A tyrosine on a loop of the target, an archaeal DsrE family protein, was the most distinctive residue of the site, with side chains from two binder helices gathered around it. All structures and binding outcomes here were computed, the outcomes from predicted interfaces, and none was measured.

Target sequence: MCGKLLVVILSGDDQYKVQWGLRLALNSYRHPYGEKLVDDVKVLLFGLGCSIVNPKMPYYEKFKERINALTDASVEVATCVSIVKQINLEEESKVLGIKLVHASVYTSQCVSEGYTIMTF

Starting binder, 89 residues: MLEYLKEKVKNMDRFSKDELEALFYQLIAYDNQLETQIFDAEIEMIQLRRSGRANSSRYRRLEREAATLKRRLETVHALGRRVVRRLKQ

Predicted complex (target, then binder):
Amino acid sequence: MCGKLLVVILSGDDQYKVQWGLRLALNSYRHPYGEKLVDDVKVLLFGLGCSIVNPKMPYYEKFKERINALTDASVEVATCVSIVKQINLEEESKVLGIKLVHASVYTSQCVSEGYTIMTF
Amino acid sequence: MLEYLKEKVKNMDRFSKDELEALFYQLIAYDNQLETQIFDAEIEMIQLRRSGRANSSRYRRLEREAATLKRRLETVHALGRRVVRRLKQ
């Protein structure tokens, strides 16, 4: 038994923070050596992190690859519905299997359920 | 470093739990190093493509380097799975 982790991707303009945050989320739940290090992992794209699903972003294919690995491992990936509507990335998010949520409500629910929050 | 880790895994049947845990952390550290090197190469390749330099000798060198590092990473993953199985015995 371990804890529960919510990884929040805020720095969508920093490809290294995005890469490390998504990698930590995946490896915590499905480590390449066959370990499950935490009981549950969720990922929230928020702020500039909502834009990593934009196909015009220079590192889109790498971020898409990481998001697909997360959803393939059954890690829930969510994004802020208000932001993706404002920046017209709602469909791009849905196509990748990303859940549209109200970020403050979603985060508060994770806190009440005992998730430790890490931001990138 | 890869050959060193291969040899330690080959001989790990006699390792104590502490030695197995040390080997596990060495594999994790090298894993992280390889992942960083791969991502750095891929980032530079993307930058070269966007500046019209995708047919440069530097781009081809980075491509070969990334491919080599990815093969090494897969070997490290296989070693890591073996060490984890041994730790669970």

That tyrosine, Tyr33, shared its loop with His31, Pro32 and Glu35. The site continued across the target's helical residues Gln15, Tyr16, Gln19, Trp20, Arg23 and Lys62 to another loop bearing Pro58 and Tyr59. The binder's helix 2 ran along this surface, while helix 3 met the Tyr33 loop. Each design was made from, and compared with, the best so far, called the reference.

F24R, on helix 2, ranked better than the starting binder and became the reference. The phenylalanine had rested against the target's Tyr33, whereas the arginine formed a salt bridge with the target's Glu35. Pairing with this acidic residue apparently outweighed the lost aromatic contact.

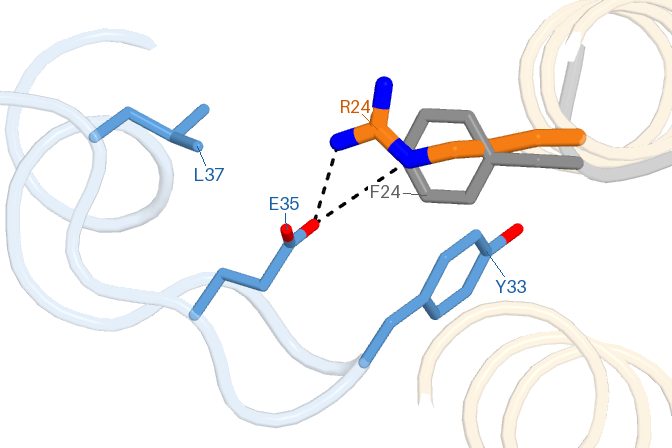
F24R near the target's Tyr33, Glu35 and Leu37, with the old side chain gray, the new one orange and target residues blue. Here and below, any dashes link polar atoms that lie close in one sampled model; some don't hold up in repeat predictions, and the text doesn't count them.

I46W/R81M was predicted to diminish binding sharply and was dropped. On helix 2, the tryptophan kept the isoleucine's contact with the target's Tyr59 and hydrogen-bonded to the Pro58 backbone; on helix 3, methionine lay against Tyr33 as arginine had. However, the binder's Asp31 and Gln47 lost their hydrogen bonds to Tyr33 and Tyr59, respectively, suggesting a shifted fit that either edit could have caused.

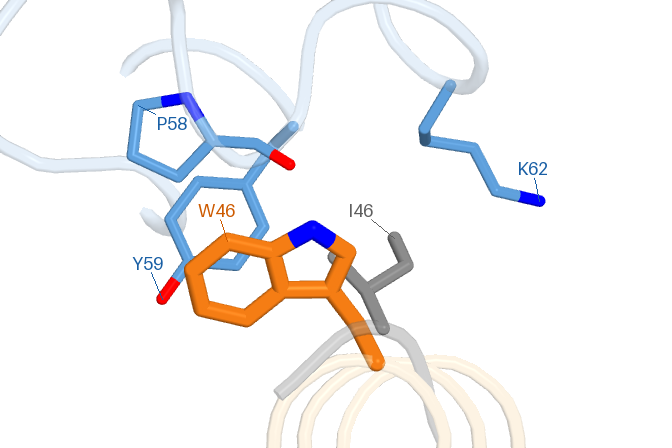
I46W beside the target's Pro58, Tyr59 and Lys62.

With E21R/I28E, both on helix 2, computed binding went up, and the pair was carried forward. Position 21 had no stable target contact before or after. Position 28 exchanged a nonpolar contact with the target's Tyr33 for a hydrogen bond to His31, and the binder's Glu35 gained a salt bridge with the target's Arg66. The new polar pairings plausibly helped, although neither edit was tested alone.

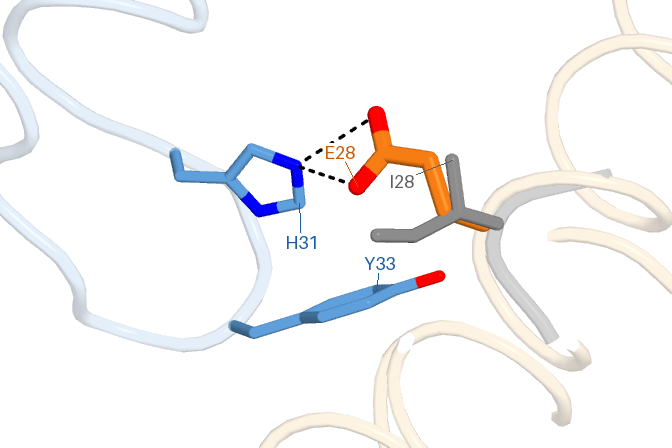
I28E with the target's His31 and Tyr33.

I46F ranked worse and was not kept. The phenylalanine reached the target's Pro58 as well as Tyr59, but the binder's Arg50 lost its own contact with Pro58. Together with the tryptophan design, this suggested that a large ring fitted here less well than isoleucine.

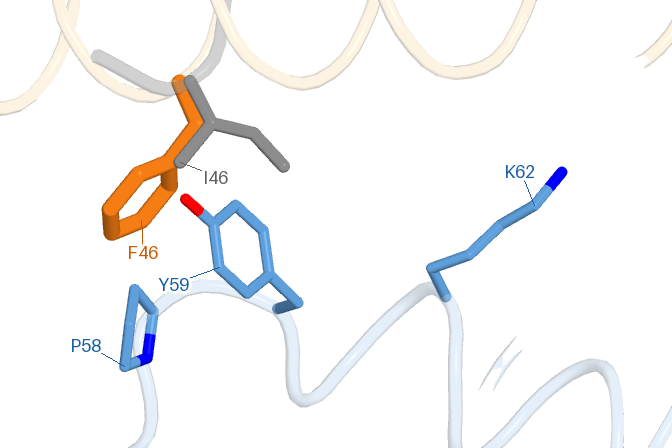
I46F next to the target's Pro58, Tyr59 and Lys62.

L27F/D31E/R81P was less likely to bind, by the model, and the reference stood. Phenylalanine preserved the leucine's contacts with the target's Tyr33. The longer glutamate at 31 kept the salt bridge to the target's Arg23 but not the hydrogen bond to Tyr33. Proline at 81 gave up a hydrogen bond to the target's Pro32 backbone and may also have strained helix 3.

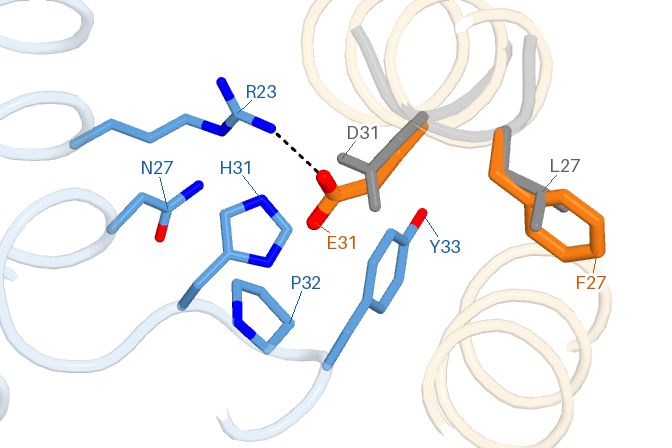
D31E and L27F among the target's Arg23, Asn27, His31, Pro32 and Tyr33.

I43L/L73Q left computed binding about level and was not adopted. Leucine on helix 2 retained the isoleucine's contact with the target's Tyr59 and added Gln15, while the glutamine on helix 3 only grazed the target's Arg23. The binder's Asn32, Glu35 and Phe39 picked up contacts with the target's Trp20, Gln19 and Lys62, respectively, without evident benefit.

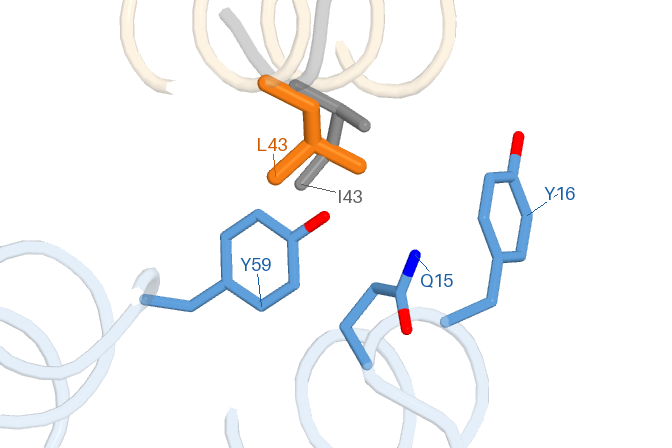
I43L with the target's Gln15, Tyr16 and Tyr59.

N11Q/T36A/L73Q was predicted to boost binding and became the new reference. Position 11, on helix 1, stayed clear of the target; alanine at 36, like threonine, only skimmed the target's Trp20; and Gln73 again brushed Arg23. The binder's Asn32, Glu35 and Phe39 gained the same contacts as in the preceding design, so the contacts did not explain the improvement.

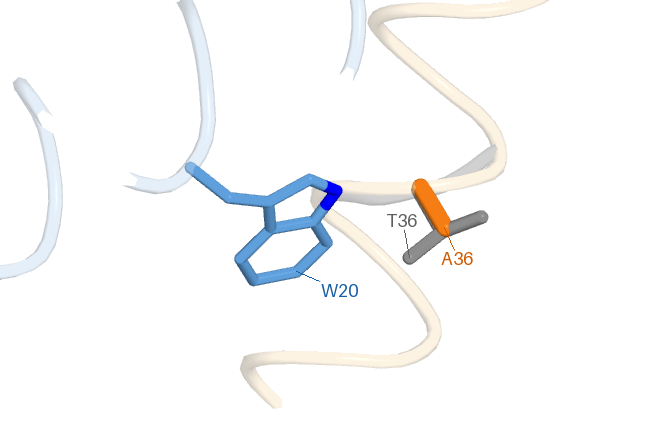
T36A near the target's Trp20.

For F39D/D40W, in the middle of helix 2, computed binding went down, and the design was set aside. The phenylalanine had lain against the target's Gln15, Tyr16, Gln19 and Lys62; aspartate instead formed salt bridges with Lys62 and Arg66 and a hydrogen bond to Trp20. Tryptophan at 40 lost the aspartate's hydrogen bond to Tyr16 and found no lasting partner. The new charge pairs apparently could not offset the combined losses.

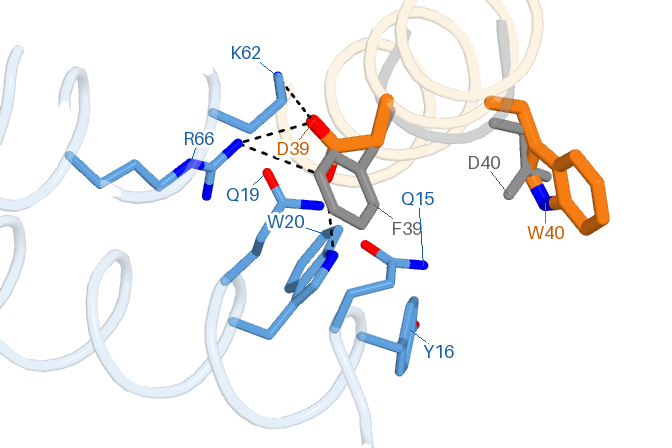
F39D and D40W with the target's Gln15, Tyr16, Gln19, Trp20, Lys62 and Arg66.

F39L ranked about the same, so phenylalanine was retained. The leucine still touched the target's Tyr16 and Gln19, and traded Gln15 and Lys62 for Trp20. An aliphatic side chain thus seemed able to cover this patch about as well as an aromatic one.

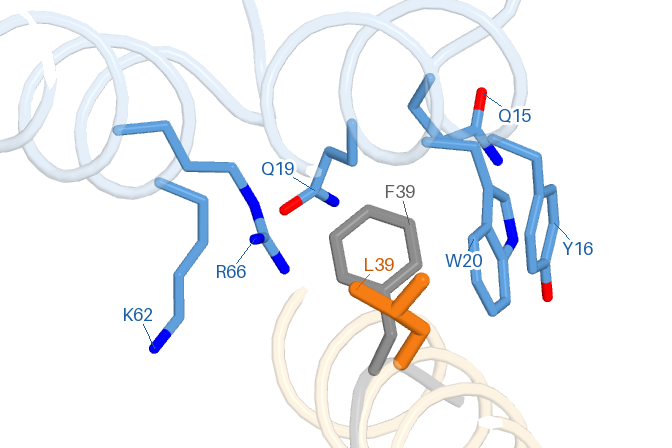
F39L among the target's Gln15, Tyr16, Gln19, Trp20, Lys62 and Arg66.

G80V, on helix 3, made the binder far less likely to bind, by the model, and was discarded. Glycine had made only slight contact with the target's Tyr33. Valine pressed against that residue, while the binder's Arg24 and Leu27 lost their hold on it, including the backbone hydrogen bond from Leu27. The glycine probably left room that the tyrosine needed.

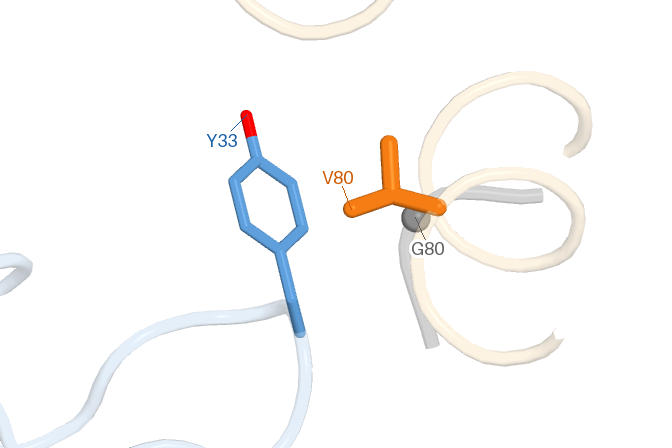
G80V beside the target's Tyr33.

L27F/D31N/F39Y ranked far worse and was also dropped. Phenylalanine at 27 again kept its contacts with the target's Tyr33, and tyrosine at 39 kept the old packing while adding a hydrogen bond to the target's Gln15 backbone. The uncharged asparagine at 31 lost both the Arg23 salt bridge and the Tyr33 hydrogen bond, the likeliest cause, although the edits were not separated.

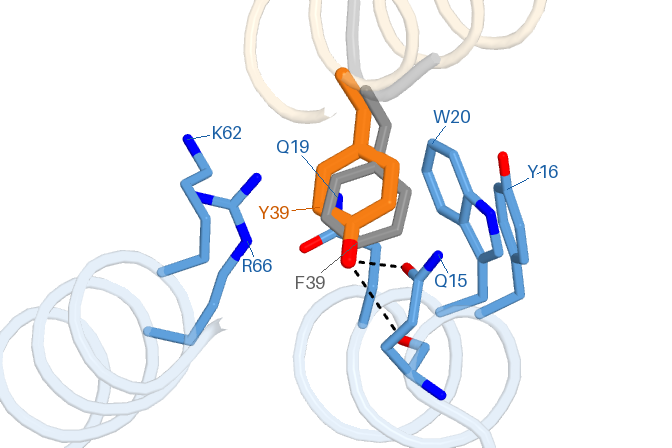
F39Y with the target's Gln15, Tyr16, Gln19, Trp20, Lys62 and Arg66.

F39L/R60K/K88R produced essentially no change in computed binding, and the reference remained. Leucine at 39 sat against the target's Gln19 and Trp20. On helix 3, position 60 stayed out of the interface, and arginine at 88 hydrogen-bonded to the backbone of the target's Gly34, which lysine had only brushed. These conservative exchanges appeared to be tolerated together.

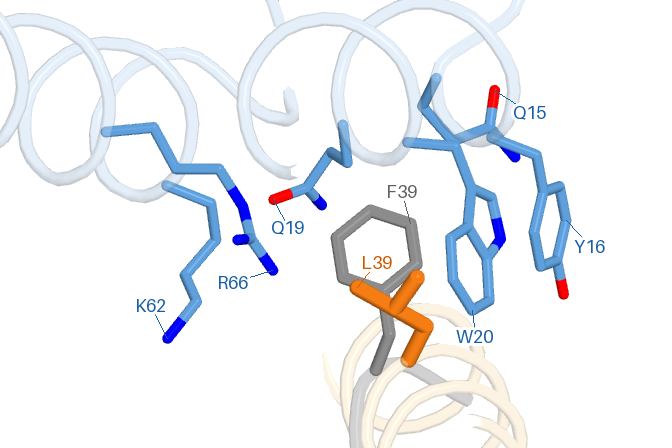
F39L near the target's Gln15, Tyr16, Gln19, Trp20, Lys62 and Arg66.

E28A/V76T was predicted to diminish binding and was not kept. Alanine could not make the glutamate's hydrogen bond to the target's His31, while position 76, on helix 3, was marginal to Tyr33 as either valine or threonine. The lost hydrogen bond was the more plausible explanation.

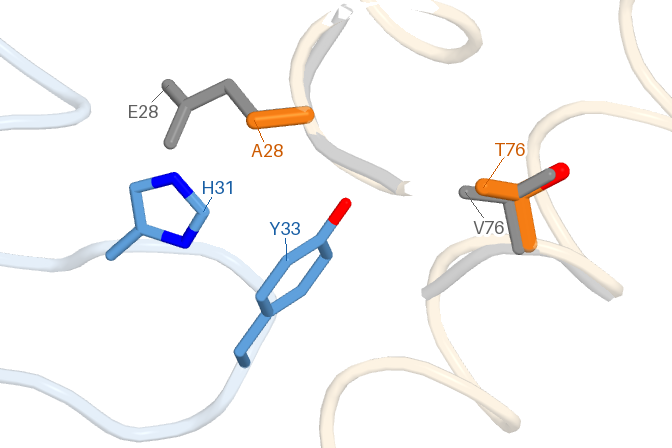
E28A and V76T with the target's His31 and Tyr33.

Computed binding also went down with D31E/Q47A, leaving the reference in place. This time glutamate at 31 kept the hydrogen bond to the target's Tyr33 but lost the Arg23 salt bridge, the reverse of its earlier behavior. Only aspartate had held both, perhaps because of its shorter reach. Alanine at 47 additionally removed a hydrogen bond to the target's Tyr59.

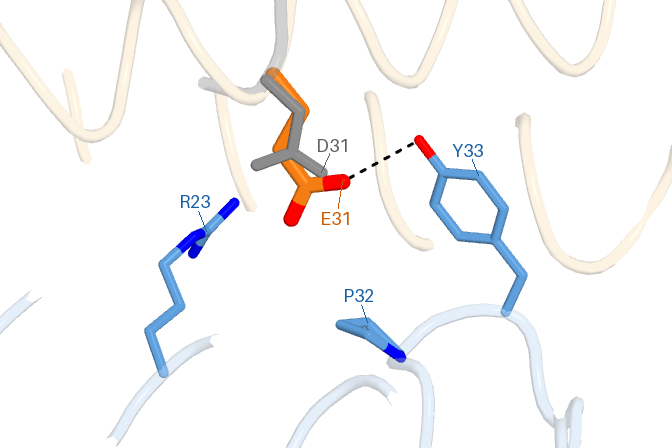
D31E among the target's Arg23, Pro32 and Tyr33.

R24Y/I43L ranked worse and was set aside. In the reference, Arg24 hydrogen-bonded to the target's His31, lay along Tyr33 and formed a salt bridge with its Glu35. Tyrosine kept the Tyr33 contact but offered that glutamate only a hydrogen bond and lost His31. Leucine at 43 added contact with the target's Tyr16 and had appeared in a neutral design, which pointed toward the loss of arginine as the cause.

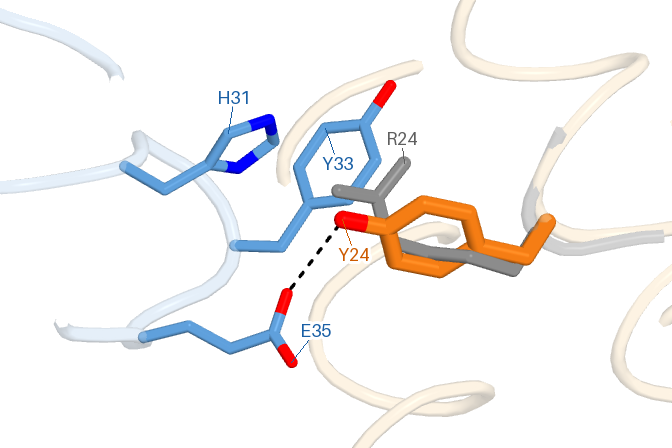
R24Y with the target's His31, Tyr33 and Glu35.

By the model, R24M/E28L was far less likely to bind, and it was discarded. Methionine made no stable target contact, and leucine settled against the target's Tyr33 instead of bonding to His31. The binder's Lys88 formed a salt bridge with the target's Glu35, but this apparently did not replace the polar contacts removed from helix 2.

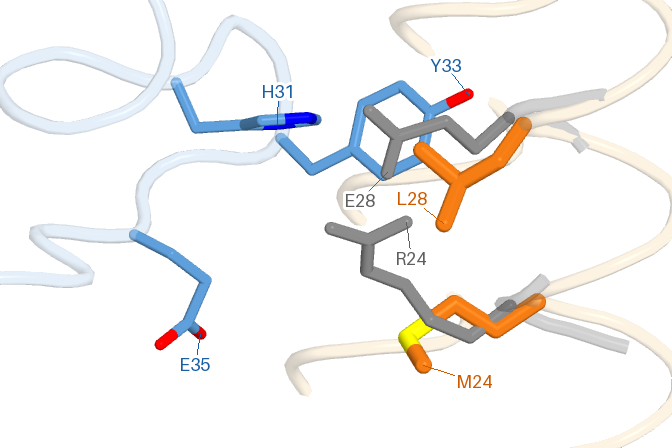
E28L and R24M near the target's His31, Tyr33 and Glu35.

The best design overall carried N11Q/E21R/F24R/I28E/T36A/L73Q. It ranked far better than the starting binder, and its interface was predicted with confidence.

Final binder: MLEYLKEKVKQMDRFSKDELRALRYQLEAYDNQLEAQIFDAEIEMIQLRRSGRANSSRYRRLEREAATLKRRQETVHALGRRVVRRLKQ

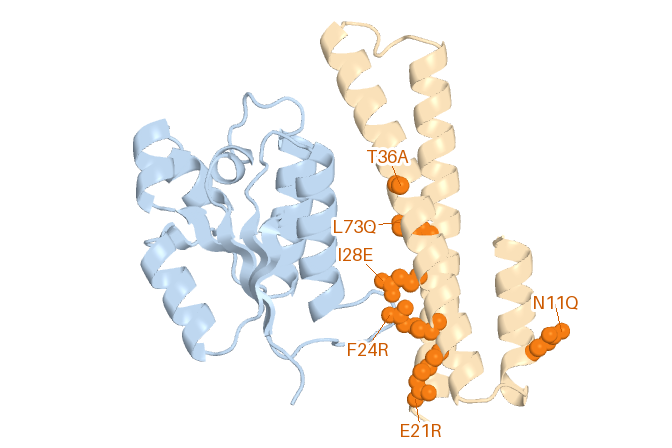
The whole final complex, with the target pale blue, the binder pale orange and side chains that differ from the start as orange spheres.

The predictions favored a binder that enclosed the target's Tyr33 with Leu27, His77, Arg81 and Val84, left room for it with Gly80, and engaged its polar neighbors. That meant arginine at 24 for the target's Glu35, glutamate at 28 for His31, and aspartate at 31 to link Arg23 with Tyr33. Farther along helix 2, the preferred designs kept the binder's Glu35 against the target's Arg23 and Arg66, Glu42 against Lys62, and hydrogen bonds from Asp40 to Tyr16 and from Gln47 to Tyr59. Nonpolar side chains suited the positions between: phenylalanine or leucine at 39, and isoleucine at 43 and 46. The predictions argued against added bulk at 80, large rings at 46, uncharged residues at 24 and 28, and lengthening or neutralizing the acid at 31, although several of these preferences rested on combined edits.